# Recognition of an Imm45 immunity protein by an antibody Fv

A tyrosine on a strand of the Imm45 family immunity protein from Paracidovorax lay between the two chains of a designed antibody Fv, touched by loops from each. Mutants of this Fv were compared in turn with the baseline, the best design up to that point. All complexes were modelled, and the outcomes were predictions drawn from them, not measurements.

Target: MTEKINLANHQENLERGCILRCESNVDNQVDAVDLMIIELNINKEREYALLIITGYKAGLIYTILPKESFPSTEEGHVIDIEWLRSNWNKWGYLGFAEKDVYVIKNA

Starting Fv: VH: QVQLVQSGAEVKKPGASVKVSCKASGYISSRYYINWVRQAPRQGLEWMGMINISSGSARYAQKFKDRVTMTRDTSTSTVYMELSSLRSEDTAVYYCARTYLDGFYFAGWYWGQGTLVTVSS VL: DIVMTQTPLSLSVTPGQPASISCRSSESLEQEGRPTNLYWYLHKPGQPPQLLIYLVSNRESGVPDRFSGSGSGTDFTLKISRVEAEDVGVYYCMQATHQPLTFGGGTKVEIK

Folding the sequences together gives this model.
């Protein structure tokens, strides 16, 4: 049984390689979309992106997250969990609200 | 061909509720959404929310969140929009529109004929 | 909510002449890695809205090539190279990048 924690209840910032599973309140779980947090080096700066890893679109970068998505400090190479929740309506996978998103820590 | 057929016009009093139906021809896909958009007299178009036909998951514009409920019946390929606590400002033509949503964008917008709802005392 | 502002509010065009409609969003609709979810509709009286342009510049199937869309960031434009009588109606832009989906206030196009 894969452990998953709803994004609304997840307390820790998310490291690269974490998976965001998007499901709409259906036990069938048909066509759930999984996004992996990946690290990029674009324009000579580190950035993070959401990579689609399931279904027909697997392997496509969904979006590159803005600089605000991770702490300005060097202490963590992580996505700010509070930023992600607050900005899911703009940066998240279309069709899924943050209440439909689960964190899965092991790919 | 995709056809969306909506229920007929309704006249309601303030404080009542209205339930508009939208029947979609064709098969159901997990990627099909029915959007509800209304137009009040002499005003522009206003998005109210959408429902996934397959899962029944619904999303509402904040303005309507407390008064709107969207449901579906997969056996008849029909979705319903119910708006409660009606006010005269809710007088409008209500449209359903089916879209395909692949995660990146909304495609294939197909609109119903519209349903006039009149709220008057 | 994203406010979509259209100009002009109305446009009276001699048949066969060009028309241009502007749409401005209250914040950028651009997100790196994603297409820009900006759409154009034509709404004729007694008919449901008709999609003309999706993703800024792509014509929907069956839409004549006299319609074209362009723009980026916060500024978008619909052009009609030669207005015909059948183009009369109210044109709306709509953004779908941010929830809730929001429409512009509309631009009425008529023949003079």
């Amino acid at each position: 049984m894969t452990e998953k924690i709803n994004l609304a209840n997840h307390q820790e910032n998310l490291e690269r390689g974490c998976i965001l599973r998007c499901e709409s309140n259906v036990d069938n779980q048909v066509d759930a979309v999984d996004l992996m947090i990946i690290e990029l080096n674009i324009n000579k700066e580190r950035e993070y992106a959401l990579l689609i890893i399931t279904g027909y679109k697997a392997g496509l970068i969904y979006t590159i997250l803005p600089k605000e998505s991770f702490p300005s400090t060097e202490e963590g190479h992580v996505i700010d969990i509070e930023w992600l929740r607050s900005n899911w309506n703009k940066w998240g996978y279309l069709g899924f609200a943050e209440k439909d998103v689960y964190v899965i820590k092991n790919a | 061909q995709v056809q969306l057929v909506q229920s007929g016009a309704e006249v309601k009093k303030p404080g009542a509720s209205v339930k508009v139906s939208c029947k979609a021809s064709g098969y159901i896909s997990s990627r099909y959404y029915i959007n509800w958009v209304r137009q009040a007299p002499r005003q522009g178009l206003e998005w109210m929310g959408m429902i996934n036909i397959s899962s029944g998951s619904a999303r509402y514009a904040q303005k309507f969140k407390d008064r709107v409920t969207m449901t579906r019946d997969t056996s008849t390929s029909t979705v319903y929009m119910e708006l409660s606590s009606l006010r005269s400002e809710d007088t409008a033509v209500y449209y359903c529109a089916r879209t395909y949503l692949d995660g990146f964008y909304f495609a294939g917008w197909y609109w119903g004929q519209g349903t006039l709802v009149t709220v008057s005392s | 909510d994203i406010v979509m502002t259209q100009t002009p509010l109305s446009l009276s065009v001699t048949p066969g002449q060009p028309a241009s409609i502007s749409c401005r969003s209250s914040e950028s609709l651009e997100q790196e890695g994603r297409p820009t979810n900006l759409y154009w509709y034509l709404h004729k009286p007694g008919q449901p809205p008709q999609l003309l342009i999706y993703l800024v510049s792509n014509r929907e199937s069956g839409v004549p090539d006299r319609f074209s869309g362009s723009g980026s960031g916060t500024d978008f434009t619909l052009k009609i190279s030669r207005v015909e009588a059948e183009d009369v109606g109210v044109y709306y832009c709509m953004q779908a990048t941010h929830q809730p989906l929001t429409f512009g206030g509309g631009t009425k196009v008529e023949i003079k």

Numbering runs sequentially along each chain and follows no antibody scheme. Fv residues are identified as heavy-chain or light-chain.

## Light-chain Glu32Val

This mutation was predicted to be harmless but brought no gain, and it was not kept. In CDR-L1, the glutamate had made backbone hydrogen bonds with target Thr63 and Ile64 while lying near the like charge of target Glu47. Valine retained only the packing on Ile64, so relief from repulsion may have offset the lost bonds.

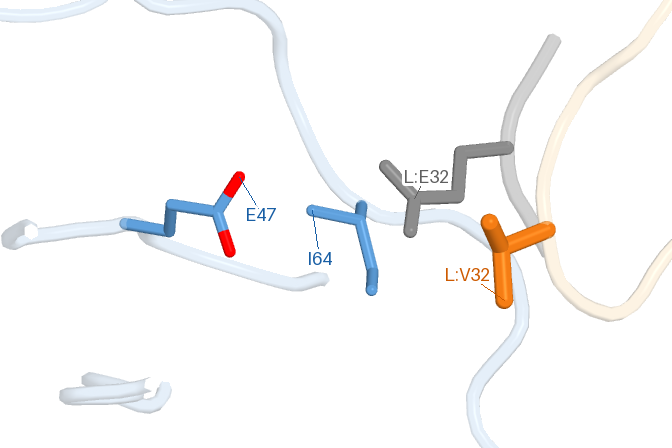
Light-chain Glu32Val, with the old side chain gray, the new one orange, and target Glu47 and Ile64 blue. Only one of the repeated predictions is pictured each time, with dashes for its possible hydrogen bonds; a bond that most other predictions lack is treated as absent in the text.

## Heavy-chain Leu101Tyr

The mutant scored far below the baseline. This CDR-H3 leucine had rested against target Leu94, a hydrophobic pairing. The tyrosine mutant could not be placed reliably, perhaps because the ring needed more room than the site offered.

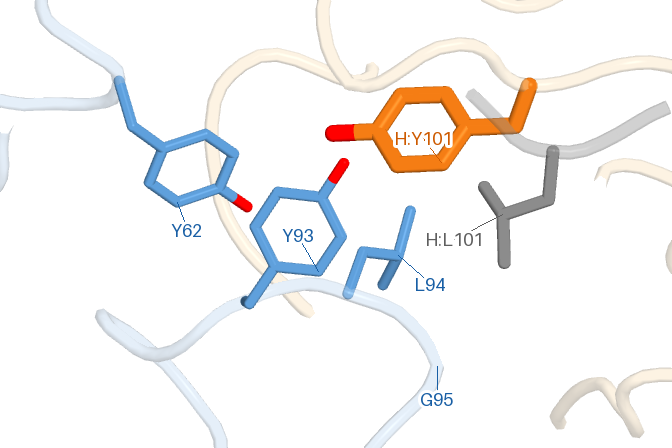
Heavy-chain Leu101Tyr with target Tyr62, Tyr93, Leu94 and Gly95.

## Light-chain Gln99Phe

The predicted effect was positive, and this mutant became the baseline. Glutamine in CDR-L3 had only grazed Asn89, on a target helix. Phenylalanine packed against that residue and their backbones formed a hydrogen bond, suggesting that the ring helped seat the loop. Elsewhere, heavy-chain Ser57 gained hydrogen bonds to target Lys99 and Asp100, although heavy-chain Asp102 and light-chain Gln31 gave up some contacts.

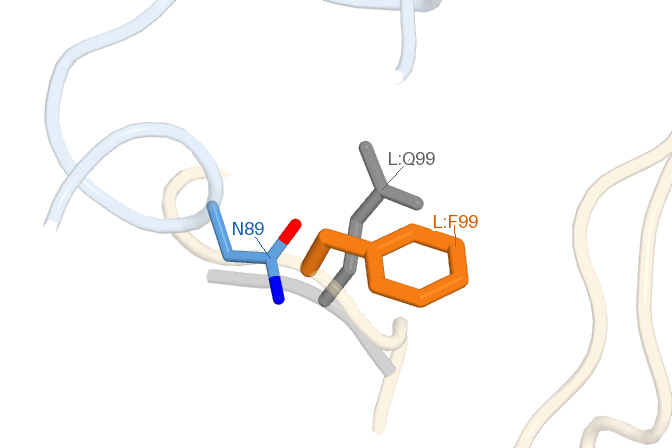
Light-chain Gln99Phe beside target Asn89.

## Heavy-chain Asp102Ser

The modelled interaction got much weaker. The CDR-H3 aspartate had formed a salt bridge with Lys57 in a target loop. Neutral serine could not supply that charge pairing, a likely reason why no dependable binding geometry emerged.

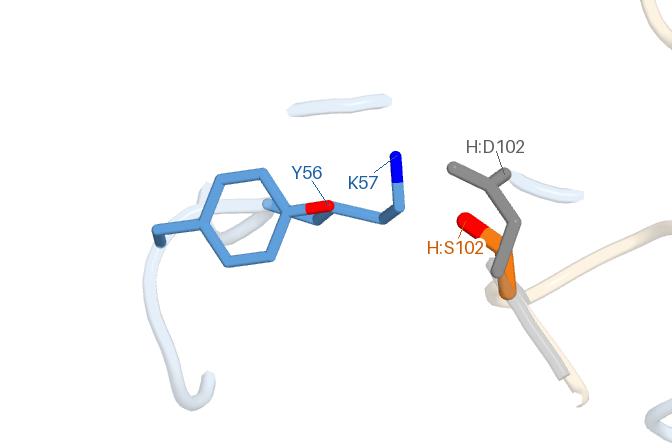
Heavy-chain Asp102Ser laid onto the baseline pose, with target Tyr56 and Lys57.

## Heavy-chain Leu101Met/Asp102Glu

This pair was predicted to be very harmful. Methionine preserved the hydrophobic character facing target Leu94, and glutamate the charge facing target Lys57, yet the mutant's pose was uncertain. Side-chain length and flexibility may have mattered, though neither mutation could be blamed individually.

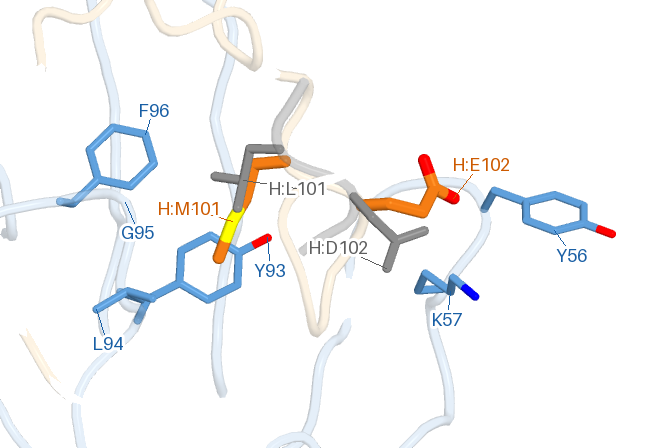
Heavy-chain Leu101Met/Asp102Glu with target Tyr56, Lys57 and Tyr93 through Phe96.

## Light-chain Gln31Phe/Phe99Met

The modelled interface deteriorated. At light-chain position 31, phenylalanine lay against target Lys90 and Trp91 but could not reproduce glutamine's hydrogen bond to the Lys90 backbone. Methionine at 99 preserved the contacts with target Asn89, while hydrogen bonds to target Tyr62 and Thr63 disappeared elsewhere. Lost polar contacts were a plausible cause, but the mutations were not tested separately.

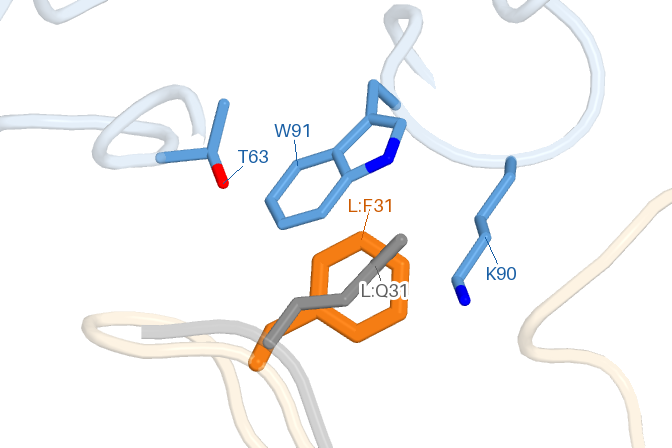
Light-chain Gln31Phe with target Thr63, Lys90 and Trp91.

## Heavy-chain Asp102Trp

The predicted effect was strongly negative. Tryptophan removed the charge that had paired with target Lys57, and the complex could not be modelled with confidence. Since small serine and bulky tryptophan fared alike, the missing carboxylate was the simplest explanation.

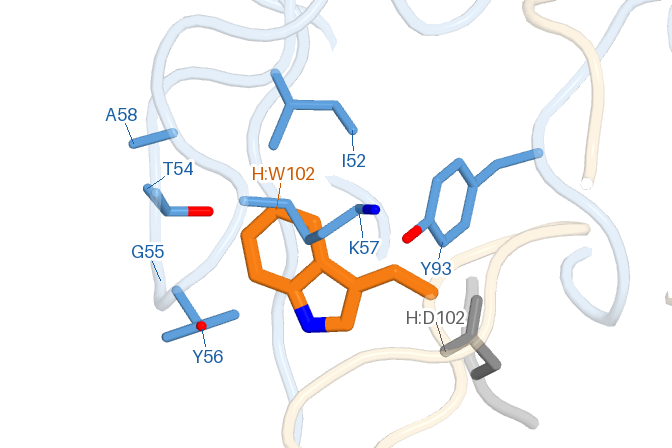
Heavy-chain Asp102Trp among target residues including Ile52, Tyr56, Lys57 and Tyr93.

## Heavy-chain Ser57Asn

This mutant scored about level with the baseline, which stayed in place. The CDR-H2 serine had hydrogen-bonded to target Lys99 and Asp100, whereas asparagine hardly reached target Glu23 and Asp100. The serine's bonds apparently contributed little, as is common where water can substitute.

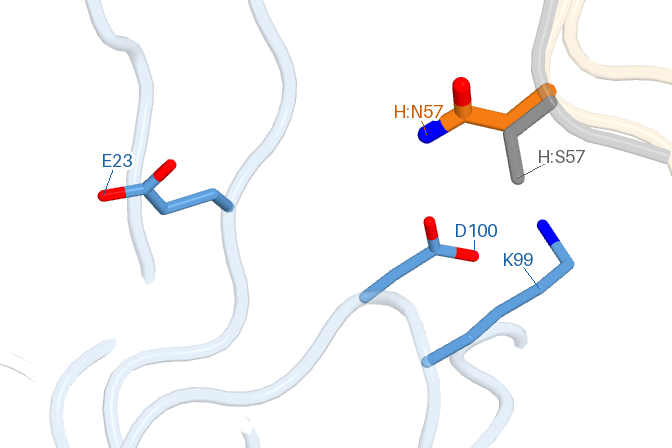
Heavy-chain Ser57Asn with target Glu23, Lys99 and Asp100.

## Light-chain His98Gln

The modelled interface improved, and the mutation was carried forward. Histidine in CDR-L3 had packed against target Lys90 alone, while glutamine reached Asn89 as well. Light-chain Thr97 also met Lys90, and heavy-chain Asp102 regained its packing on target Lys57 and its backbone hydrogen bond to target Tyr93. The flexible amide side chain may have fitted the helix more closely than the ring.

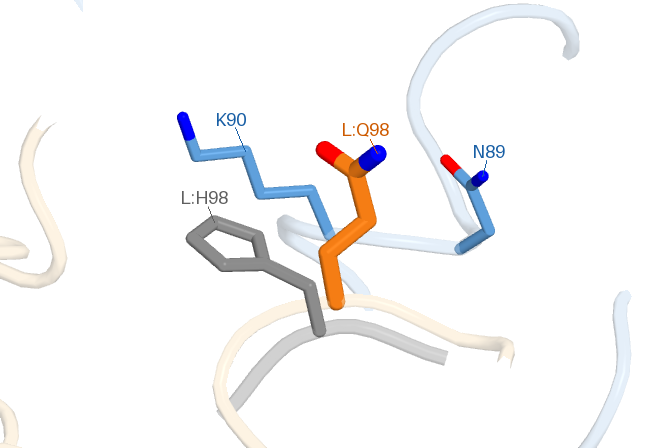
Light-chain His98Gln beside target Asn89 and Lys90.

## Heavy-chain Phe104Asp

Aspartate here made the modelled interaction far weaker. The CDR-H3 phenylalanine had nestled against target Ile52, Lys57 and Tyr62, and of these only Tyr62 stayed in contact. Neighbouring backbone hydrogen bonds to target Tyr62 and Tyr93 were also lost. Placing a short, charged group on this largely nonpolar patch probably cost more than new contacts with target Tyr56 and Gly95 returned.

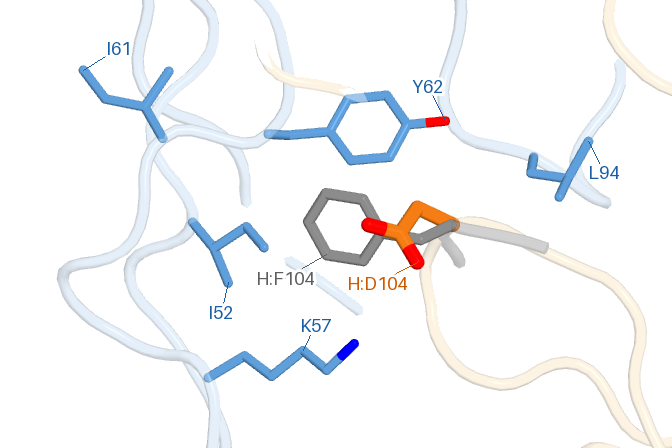
Heavy-chain Phe104Asp with target Ile52, Lys57, Ile61, Tyr62 and Leu94.

## Light-chain Arg34Asp

The charge reversal scored far below the baseline. From CDR-L1, arginine had lain along target Tyr62 and Thr63 and hydrogen-bonded to Tyr62 and the backbone of target Lys90. Aspartate lacked both its reach and its hydrogen-bond donors, which may explain why the mutant had no trustworthy pose.

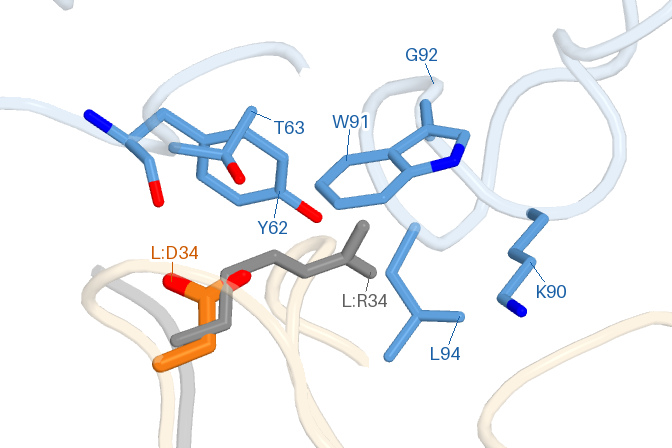
Light-chain Arg34Asp laid onto the baseline pose, with target Tyr62, Thr63, Lys90, Trp91, Gly92 and Leu94.

## Light-chain Gly33Tyr/Phe99Tyr

Together these mutations had a negative predicted effect. Where glycine had made only glancing contact, light-chain Tyr33 packed against target Ile61 and Ile64, and light-chain Tyr99 added a hydrogen bond to the backbone of target Gly95. However, light-chain Gln31 lost its packing on target Trp91, and light-chain Glu32 its bond to target Thr63. Replacing glycine may have strained CDR-L1, but neither tyrosine was tried alone.

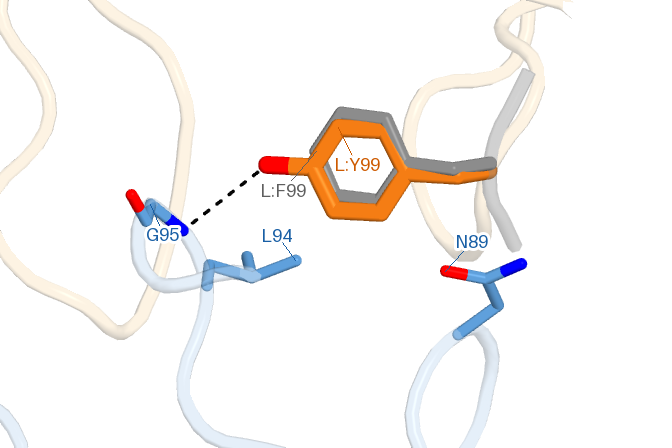
Light-chain Phe99Tyr with target Asn89, Leu94 and Gly95.

## Heavy-chain Ser57Asn, revisited

On the baseline that now included light-chain Gln98, the predicted effect was again neutral. Asparagine traded serine's hydrogen bonds to target Lys99 and Asp100 for one to the backbone of target Glu23. Either small polar residue seemed acceptable, and serine was retained.

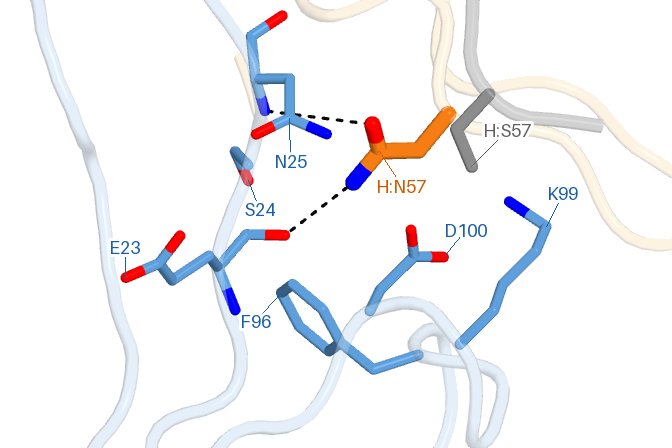
Heavy-chain Ser57Asn with target Glu23, Ser24, Asn25, Phe96, Lys99 and Asp100.

## Heavy-chain Ser55Met/Leu101Asn

The modelled interaction got stronger, and both mutations entered the baseline. In CDR-H2, serine had touched target Ser24 and Val26, whereas the longer methionine spanned Ser24, Phe96 and Asp100. In CDR-H3, asparagine replaced packing on target Leu94 with a hydrogen bond to its backbone. Contacts shifted elsewhere too: light-chain Ser28 gained a backbone hydrogen bond to target Lys90 as light-chain Glu27 lost its salt bridge there. The benefit could have come from either mutation or both.

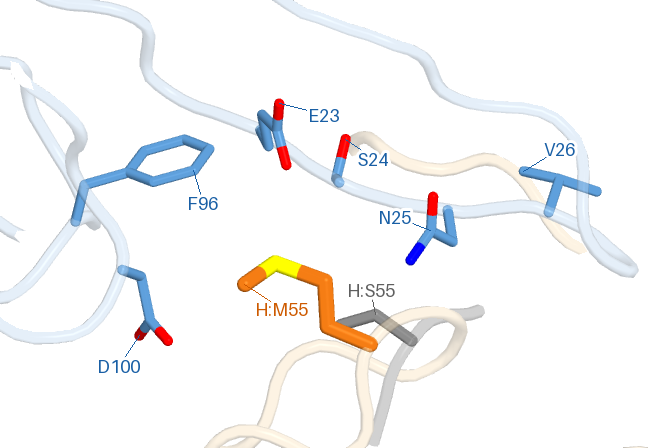
Heavy-chain Ser55Met with target Glu23 through Val26, Phe96 and Asp100.

## Heavy-chain Asn101Tyr

This mutation was predicted to be harmful. Tyrosine kept the bond to the target Leu94 backbone, packed along Tyr93 to Gly95 and hydrogen-bonded to target Tyr62. Among the losses, however, was the backbone bond from heavy-chain Gly103 to Tyr62. As with Leu101Tyr, the large ring may have disturbed the seating of CDR-H3, despite making more contacts of its own.

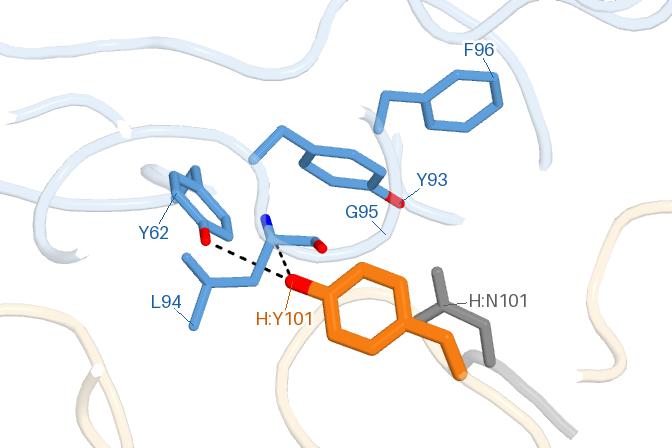
Heavy-chain Asn101Tyr with target Tyr62 and Tyr93 through Phe96.

## Light-chain Glu30Thr

The mutant scored about the same as the baseline and was not adopted. Both glutamate and threonine merely brushed target Lys90 and Trp91, so this CDR-L1 side chain probably had little role in recognition.

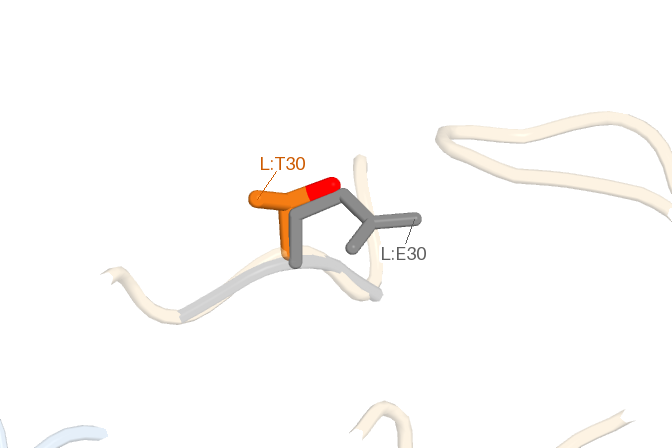
Light-chain Glu30Thr, with no target residue close enough to be drawn.

## The final design

The best design combined heavy-chain Ser55Met/Leu101Asn with light-chain His98Gln/Gln99Phe. It scored far above the starting Fv, and its interface was modelled with confidence.

Final Fv: VH: QVQLVQSGAEVKKPGASVKVSCKASGYISSRYYINWVRQAPRQGLEWMGMINISMGSARYAQKFKDRVTMTRDTSTSTVYMELSSLRSEDTAVYYCARTYNDGFYFAGWYWGQGTLVTVSS VL: DIVMTQTPLSLSVTPGQPASISCRSSESLEQEGRPTNLYWYLHKPGQPPQLLIYLVSNRESGVPDRFSGSGSGTDFTLKISRVEAEDVGVYYCMQATQFPLTFGGGTKVEIK

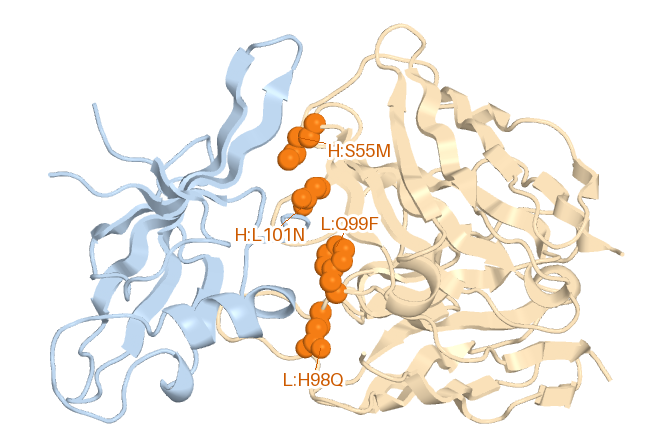
The whole final complex, with the target pale blue, the Fv pale orange and the side chains that differ from the start as orange spheres.

## What the target wants from a binder

The predictions favored three anchors around target Lys57 and Tyr62. These were an aspartate at heavy-chain 102 to pair with the lysine, a phenylalanine at heavy-chain 104 to cover the nonpolar patch, and an arginine at light-chain 34 to link Tyr62 with the target's Lys90 backbone. Every mutant that replaced one of them scored far below its baseline.

At target Asn89 and Lys90, the models preferred glutamine at light-chain 98 and phenylalanine at light-chain 99. They also favored, as a pair, a long nonpolar methionine at heavy-chain 55 and a compact, hydrogen-bonding asparagine at heavy-chain 101. Heavy-chain 57 and light-chain 30 and 32 tolerated the alternatives tried.

The predictions argued against tyrosine at heavy-chain 101. Less certainly, because those mutations came in pairs, they also argued against aromatic rings at light-chain 31 and 33, where added packing was accompanied by the loss of hydrogen bonds involving backbone atoms.